Client: The target is a gamma-glutamylcyclotransferase-like protein from Microplitis, possibly a single domain: MNGPMIMMETFLYFAYGSNMLSSRLLVANSTARYKDIACLQDYRLDFCGYTPVWEASPATIVEASGSHVWGVMWELNISDIKHLDGQEEVHVGNYKPLTVSVTTVDGKIFNCRTYKMTIDPEDNVPLDKLPDHRRPSLIYLKTVIKGALEHDLPKKYIENLNSTRHNGQEFPIPIGFEGFSDTWN

The starting design is a 66-residue minibinder: MRELTEIEREARDFLREVANSEGGVSAKTRAEARRLLGYFAAREAGIPSPVSEEELRSFFRKLFGV

Predicted complex (target, then binder):
């Protein structure tokens, strides 16, 4: 009558970069489920490294007493951990995994898997003064900001994100190309 | 399964933004985005896609993280 119960083991993933945006995360991780927003104390958001696909620096976090990072908690199946590690290029030492304690707005504490660049940036400068080699691309930065807006991260935090010095300009679709999606139909 | 979901539409629109960009991504990345748009075009036309769903997921994994 009662068969064995099969339980899906899950873990919490704390995203603070482009993976905060559901329309990006869920393409690569379709079974992820939103949990809550949360704050990571004693870390700061920064940018360093280089990703060839963006020709620019991706996000990272750095231990920084008194600073904080806001992000999104996602619930994933344990079976997805290798795909997430692959996305963060753990096997080549780009990002490294770690477990952090994050706090929700209502004060609950959760242990989450997250990722940080294996090598920290050389110095701490305000995001609006990032040197050329540590600037994100505009498209990447817009994705981070859109994710922060989607989940109603604190206004002051979003204002700081929006001040980030990036490496490009807006990329409006050229006038003659506007609405030109029909070649794919 | 003929209509795209909101997430699928946003993914398609993002690929168009990448494919049409001038700078901020590599030429190889722009070409790959253009090729991957074929997934959505085939889906909307109801014909077999020349691009697999896993190729699309893999591309997003390369672009996005943390």
């Amino acid at each position: 009558m009662n068969g064995p119960m099969i339980m899906m083991e899950t873990f919490l993933y704390f995203a603070y970069g482009s993976n905060m945006l559901s329309s990006r995360l869920l393409v690569a991780n379709s079974t992820a489920r939103y949990k809550d927003i949360a704050c990571l104390q004693d870390y700061r958001l920064d940018f360093c490294g280089y990703t060839p696909v963006w020709e620019a620096s991706p996000a990272t976090i750095v231990e920084a007493s008194g600073s904080h990072v806001w992000g999104v908690m996602w619930e994933l199946n344990i079976s997805d951990i290798k795909h997430l590690d692959g996305q963060e290029e753990v096997h080549v030492g780009n990002y490294k995994p770690l477990t952090v304690s994050v706090t929700t707005v209502d004060g609950k504490i959760f242990n989450c898997r997250t990722y940080k660049m294996t090598i920290d940036p050389e110095d701490n400068v305000p995001l609006d003064k990032l040197p050329d080699h540590r600037r994100p691309s505009l498209i990447y930065l817009k994705t981070v900001i859109k994710g922060a807006l989607e989940h109603d991260l604190p206004k002051k935090y979003i204002e700081n994100l929006n001040s980030t010095r990036h490496n490009g300009q807006e990329f409006p679709i050229p006038i003659g190309f506007e609405g030109f999606s029909d070649t794919w139909n | 399964m003929r209509e795209l979901t909101e997430i699928e539409r946003e993914a398609r629109d993002f690929l168009r933004e990448v494919a049409n960009s001038e700078g901020g991504v590599s030429a190889k990345t722009r070409a790959e985005a253009r090729r991957l748009l074929g997934y959505f075009a085939a889906r909307e036309a109801g014909i077999p896609s020349p691009v697999s769903e896993e190729e699309l997921r893999s591309f997003f994994r390369k672009l996005f993280g943390v």

Where do they meet?

Consultant: All structures and binding effects here are computed; none are measured. On the binder's first helix, I7 touches target S23 and L26, and F14 lies against target R24, W54 and I139. The third helix covers target V27, V53 and W54, and the tail, F64 to V66, reaches target Y16, S18, Q87 and Y95.

Client: How does L63A change binding?

Consultant: It boosts predicted binding and becomes the current lead. Alanine, in the third helix, keeps leucine's contacts with target V53 and W54, including the backbone hydrogen bond to W54. Binder V18, R57 and F59 gain contacts, although S26 and V66 lose hydrogen bonds. The smaller side chain may let its neighbours settle closer.

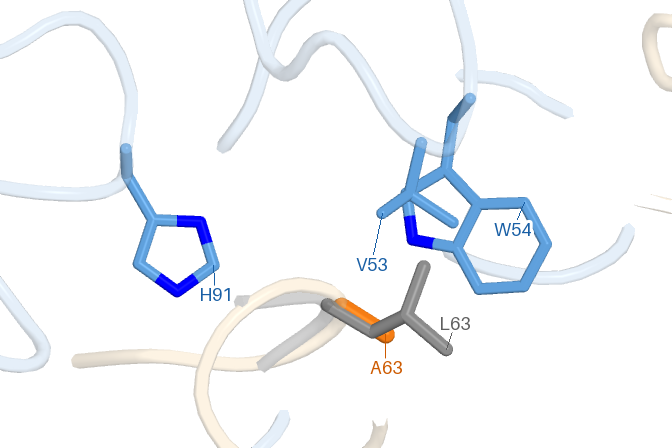
L63A near target V53, W54 and H91, with the old side chain gray, the new one orange and target residues blue. The close-ups each come from a single predicted structure, whose polar contacts are dashed; some don't hold up in repeat predictions, and the text doesn't count them.

Client: Does R57Y+A63E improve binding, or is it a liability?

Consultant: It's a major liability in the predictions. Tyrosine touches target V27, as arginine does. Glutamate forms a salt bridge with target R24 and a hydrogen bond to S18, but gives up the V53 contact and the backbone bond to W54. Burying a charge here may be costly, though neither edit is isolated.

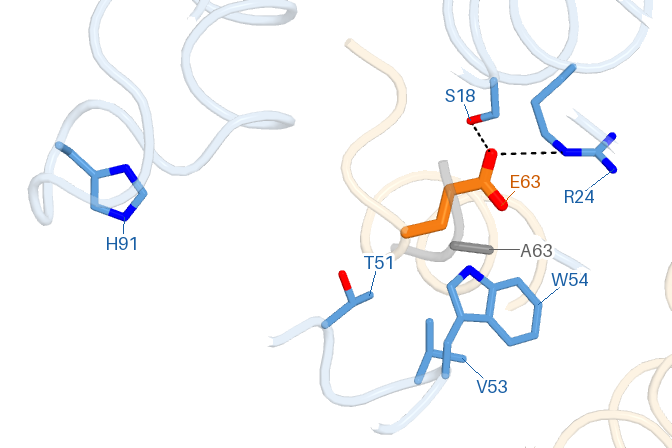
A63E among target S18, R24, V53 and W54.

Client: Were the binder to carry E17S+F60V, how would it fare?

Consultant: Likely far worse than the current lead, with no reliable model of the complex. In the lead, E17 on the first helix pairs with target K142, and F60 on the third rests against target R24 and V27. Valine may leave that surface poorly covered, but I can't apportion the blame.

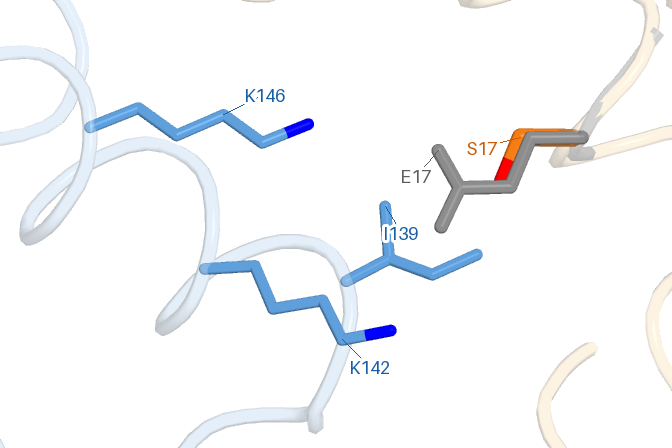
E17S laid onto the earlier design's pose, near target I139, K142 and K146.

Client: What does F14A+T29V do to affinity?

Consultant: It sharply reduces predicted affinity, and the binder's placement becomes uncertain. Alanine removes the ring lying against target R24, W54 and I139. Valine lacks the hydroxyl with which T29, in the second helix, bonds to the backbone of target V53. Either loss could matter.

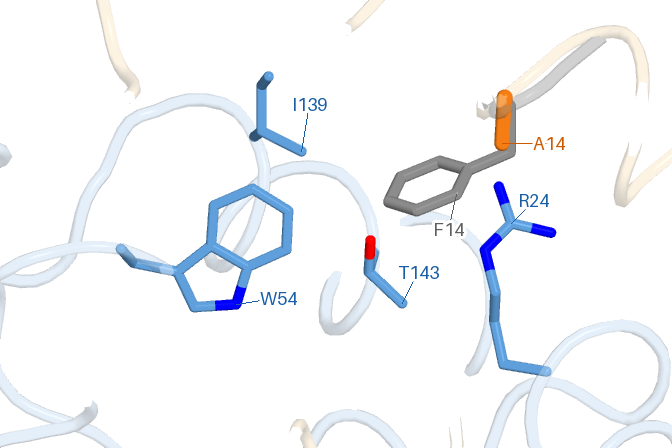
F14A superimposed on the earlier design's pose, beside target R24, W54 and I139.

Client: Is F14G+R34K favourable or unfavourable?

Consultant: Strongly unfavourable as modelled, again without a trustworthy pose. R34, in the second helix, has no lasting contact with the target, so suspicion falls on F14G. Glycine removes the ring and also tends to destabilise helices.

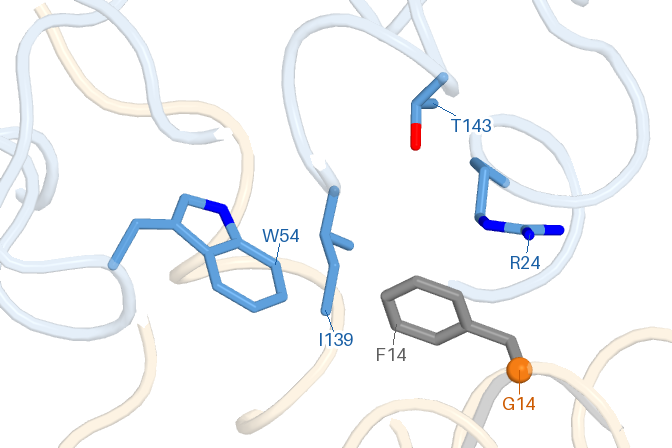
F14G laid onto the earlier design's pose, by target R24, W54 and I139.

Client: Explain briefly how G24R+V25D changes binding.

Consultant: It badly erodes predicted binding, leaving no dependable arrangement to inspect. In the lead, both loop residues brush target W54, with V25 also near target I139. An aspartate may sit poorly beside those hydrophobic groups, or arginine may crowd the loop.

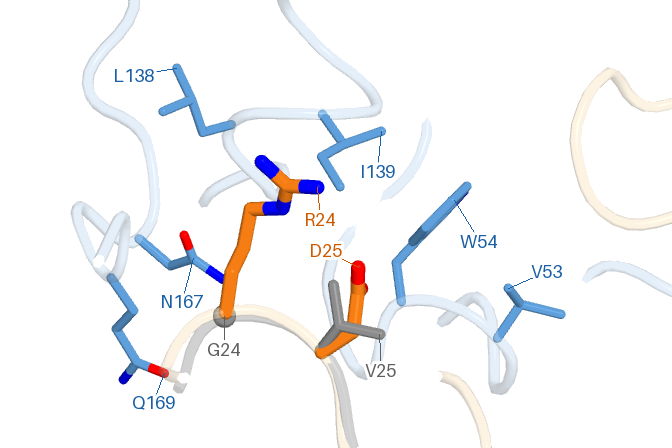
G24R+V25D placed on the earlier design's pose, near target W54, I139 and N167.

Client: Is R16K an improvement or a liability?

Consultant: Neither; it's predicted to be about neutral, so the lead keeps R16. This first-helix position makes no persistent target contact with either residue, and the positive charge is preserved.

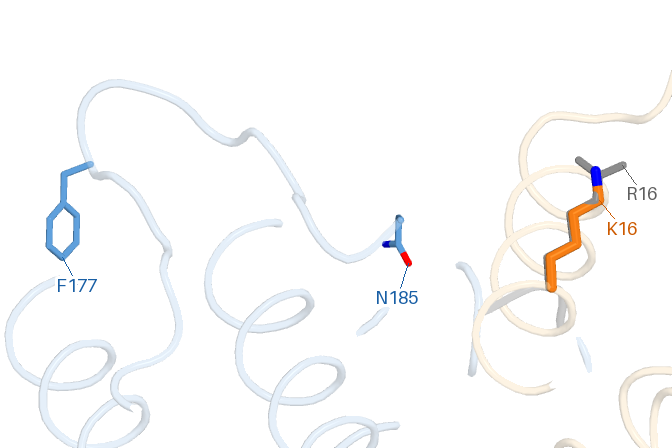
R16K shown with target F177 and N185.

Client: How would the binder fare with F14I+A63L?

Consultant: Likely far worse than the current lead. Isoleucine keeps contact with target R24 but loses W54 and I139. Leucine reverses the first step, touching the same target residues as alanine, while binder F59 leaves target V53. Both edits plausibly contribute.

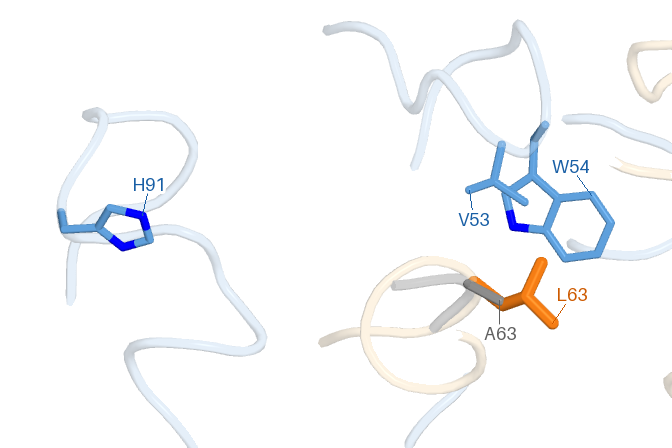
A63L beside target V53, W54 and H91.

Client: What does A41V+R57D do to affinity?

Consultant: It reduces it, by prediction. Binder position 41, in the second helix, stays clear of the target with either residue. Aspartate at 57 only grazes target V27, where arginine's longer chain rests, and binder G65 loses its backbone bond to target N19. The shorter reach may explain the drop.

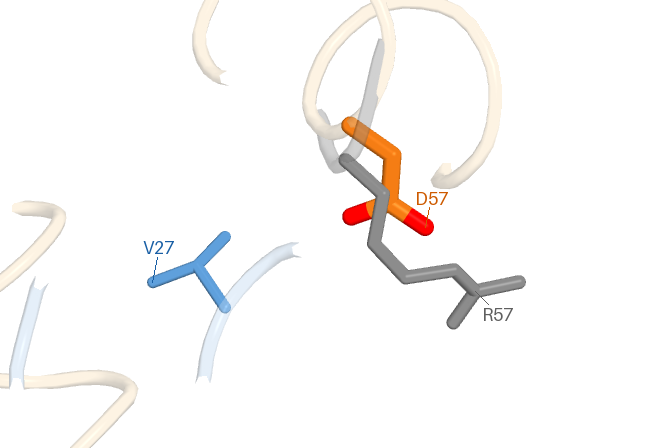
R57D next to target V27.

Client: State whether K62R+G65R is favourable or unfavourable.

Consultant: Favourable in the predictions, and both edits join the current lead. Position 62 only skims target T51 and V53, before and after. In the tail, R65 gives up glycine's bonds to the backbone of target S18 and N19, but its own backbone bonds to target S18 and Y140. Its side chain lies along target E88, E89 and Y95, bonds to the Q87 backbone and forms a salt bridge with E89. A long, positive residue suits that acidic patch and is the likelier contributor, though it isn't tested alone.

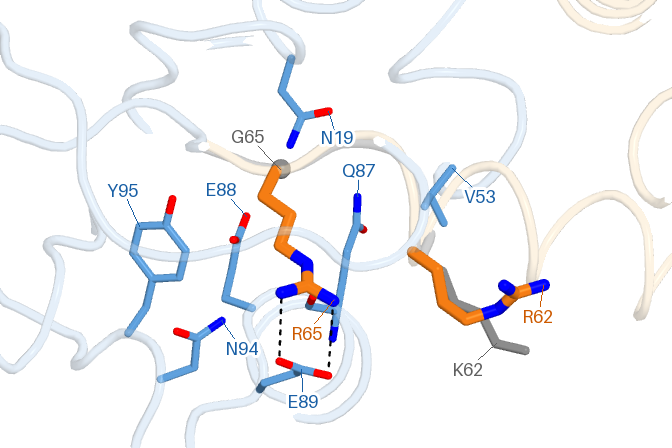
K62R+G65R with target V53, Q87, E88, E89 and Y95.

Client: How does I7T+A63L change binding?

Consultant: It erodes computed binding severely. Threonine, smaller and more polar, hardly reaches target S23 and L26, which isoleucine sits against. With leucine back at 63, binder V18, R57 and F59 lose the contacts gained in the first step. That supports the crowding explanation, although I7T may also cost something.

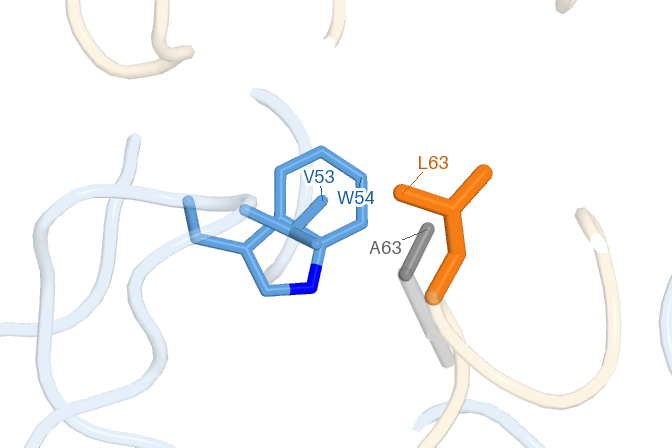
A63L against target V53 and W54.

Client: Does V18I+F60M help or hurt?

Consultant: It's predicted to hurt greatly. Isoleucine on the first helix retains valine's contact with target W54. Methionine keeps target V27 but loses R24, perhaps because a flexible chain can't replace a flat ring against arginine. Extra bulk at 18 could also play a part.

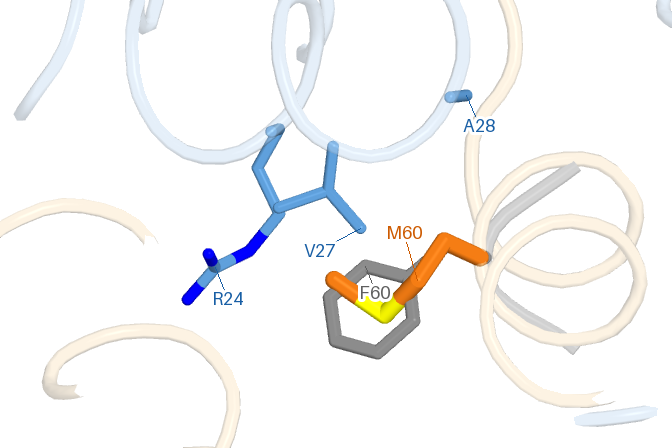
F60M near target R24, V27 and A28.

Client: Were the binder to carry E17N+G24D, how would it compare?

Consultant: Likely better, so this becomes the current lead. N17 trades the salt bridge with target K142 for a hydrogen bond to the backbone of N185, the last target residue shown. Binder E10 and F14 also engage N185. In the loop, D24 makes only glancing contact with target L138, G168 and Q169, as glycine does with W54 and N167. Holding the target's tail may be the benefit, but the edits aren't separated. Evidently that salt bridge is dispensable here.

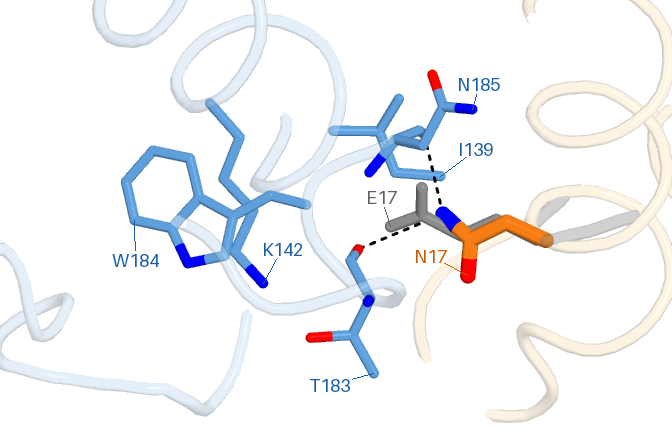
E17N near target K142, W184 and N185.

Client: What does F14I+L37Q do to affinity?

Consultant: It lowers expected affinity by a large margin. Isoleucine retains only target R24, losing W54, I139 and N185, and binder E10 loses its bond to N185. Position 37, in the second helix, has no regular target contact either way, though glutamine could disturb the binder's own fold.

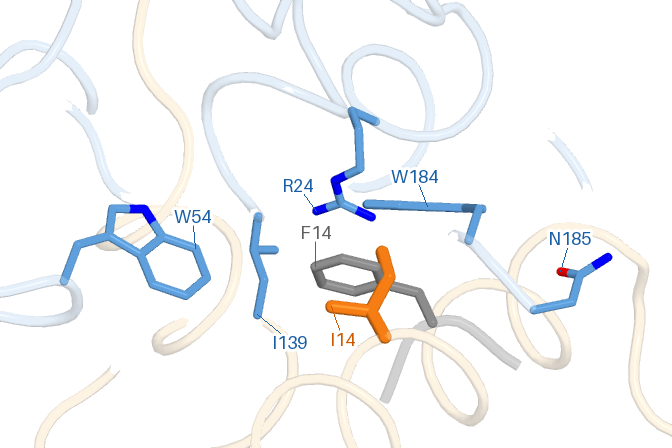
F14I with target R24, W54, I139 and N185.

Client: Is F14L favourable or unfavourable?

Consultant: Unfavourable, as predicted. Leucine also keeps only target R24, and new contacts from binder V18 to target I139 and from D24 to target S137 and L138 don't compensate. This edit stands alone, so position 14 itself matters. Hydrophobicity seems insufficient without the ring's breadth.

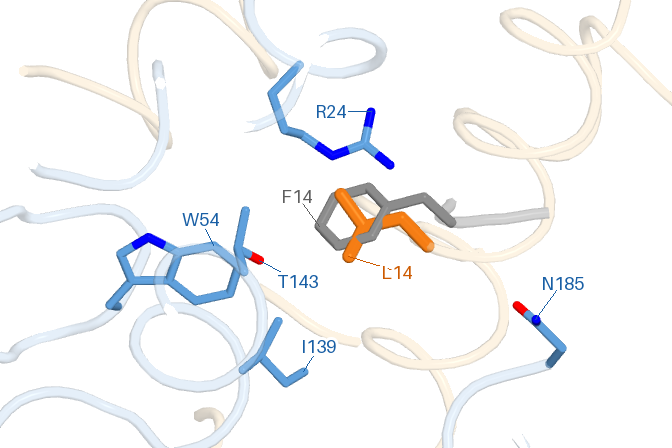
F14L among target R24, W54, I139 and N185.

Client: Which design comes out best overall?

Consultant: The one carrying E17N+G24D+K62R+L63A+G65R, which is predicted to bind far better than the start, with a confidently modelled interface: MRELTEIEREARDFLRNVANSEGDVSAKTRAEARRLLGYFAAREAGIPSPVSEEELRSFFRRAFRV

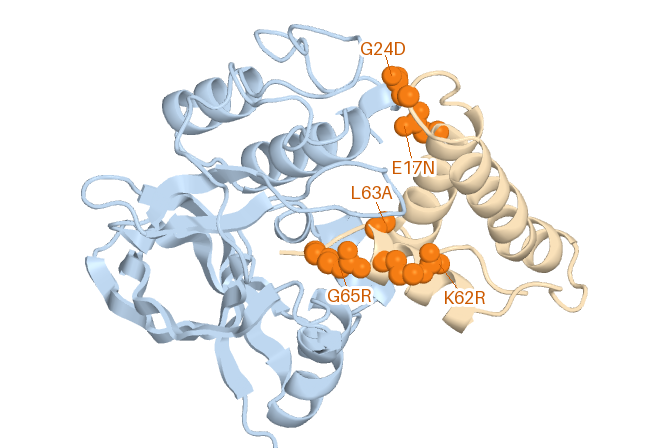
The whole final complex, with the target pale blue, the binder pale orange and side chains that differ from the start as orange spheres.

Client: So what does this target want from a binder?

Consultant: The predictions favour phenylalanine at binder position 14, spanning target R24, W54 and I139, and a small alanine at 63 against target V53 and W54. Paired edits suggest keeping phenylalanine at 60, isoleucine at 7 and a long side chain at 57. They also support arginine at 65, facing target E89, and asparagine at 17, reaching target N185. Binder F64 and V66 hold the tail against the target, but their alternatives are untested.

Avoid smaller or aliphatic residues at 14 and leucine at 63. Be wary of charge at 25 or 63, and of removing the hydroxyl at 29. A new salt bridge alone is no guarantee of better predicted binding.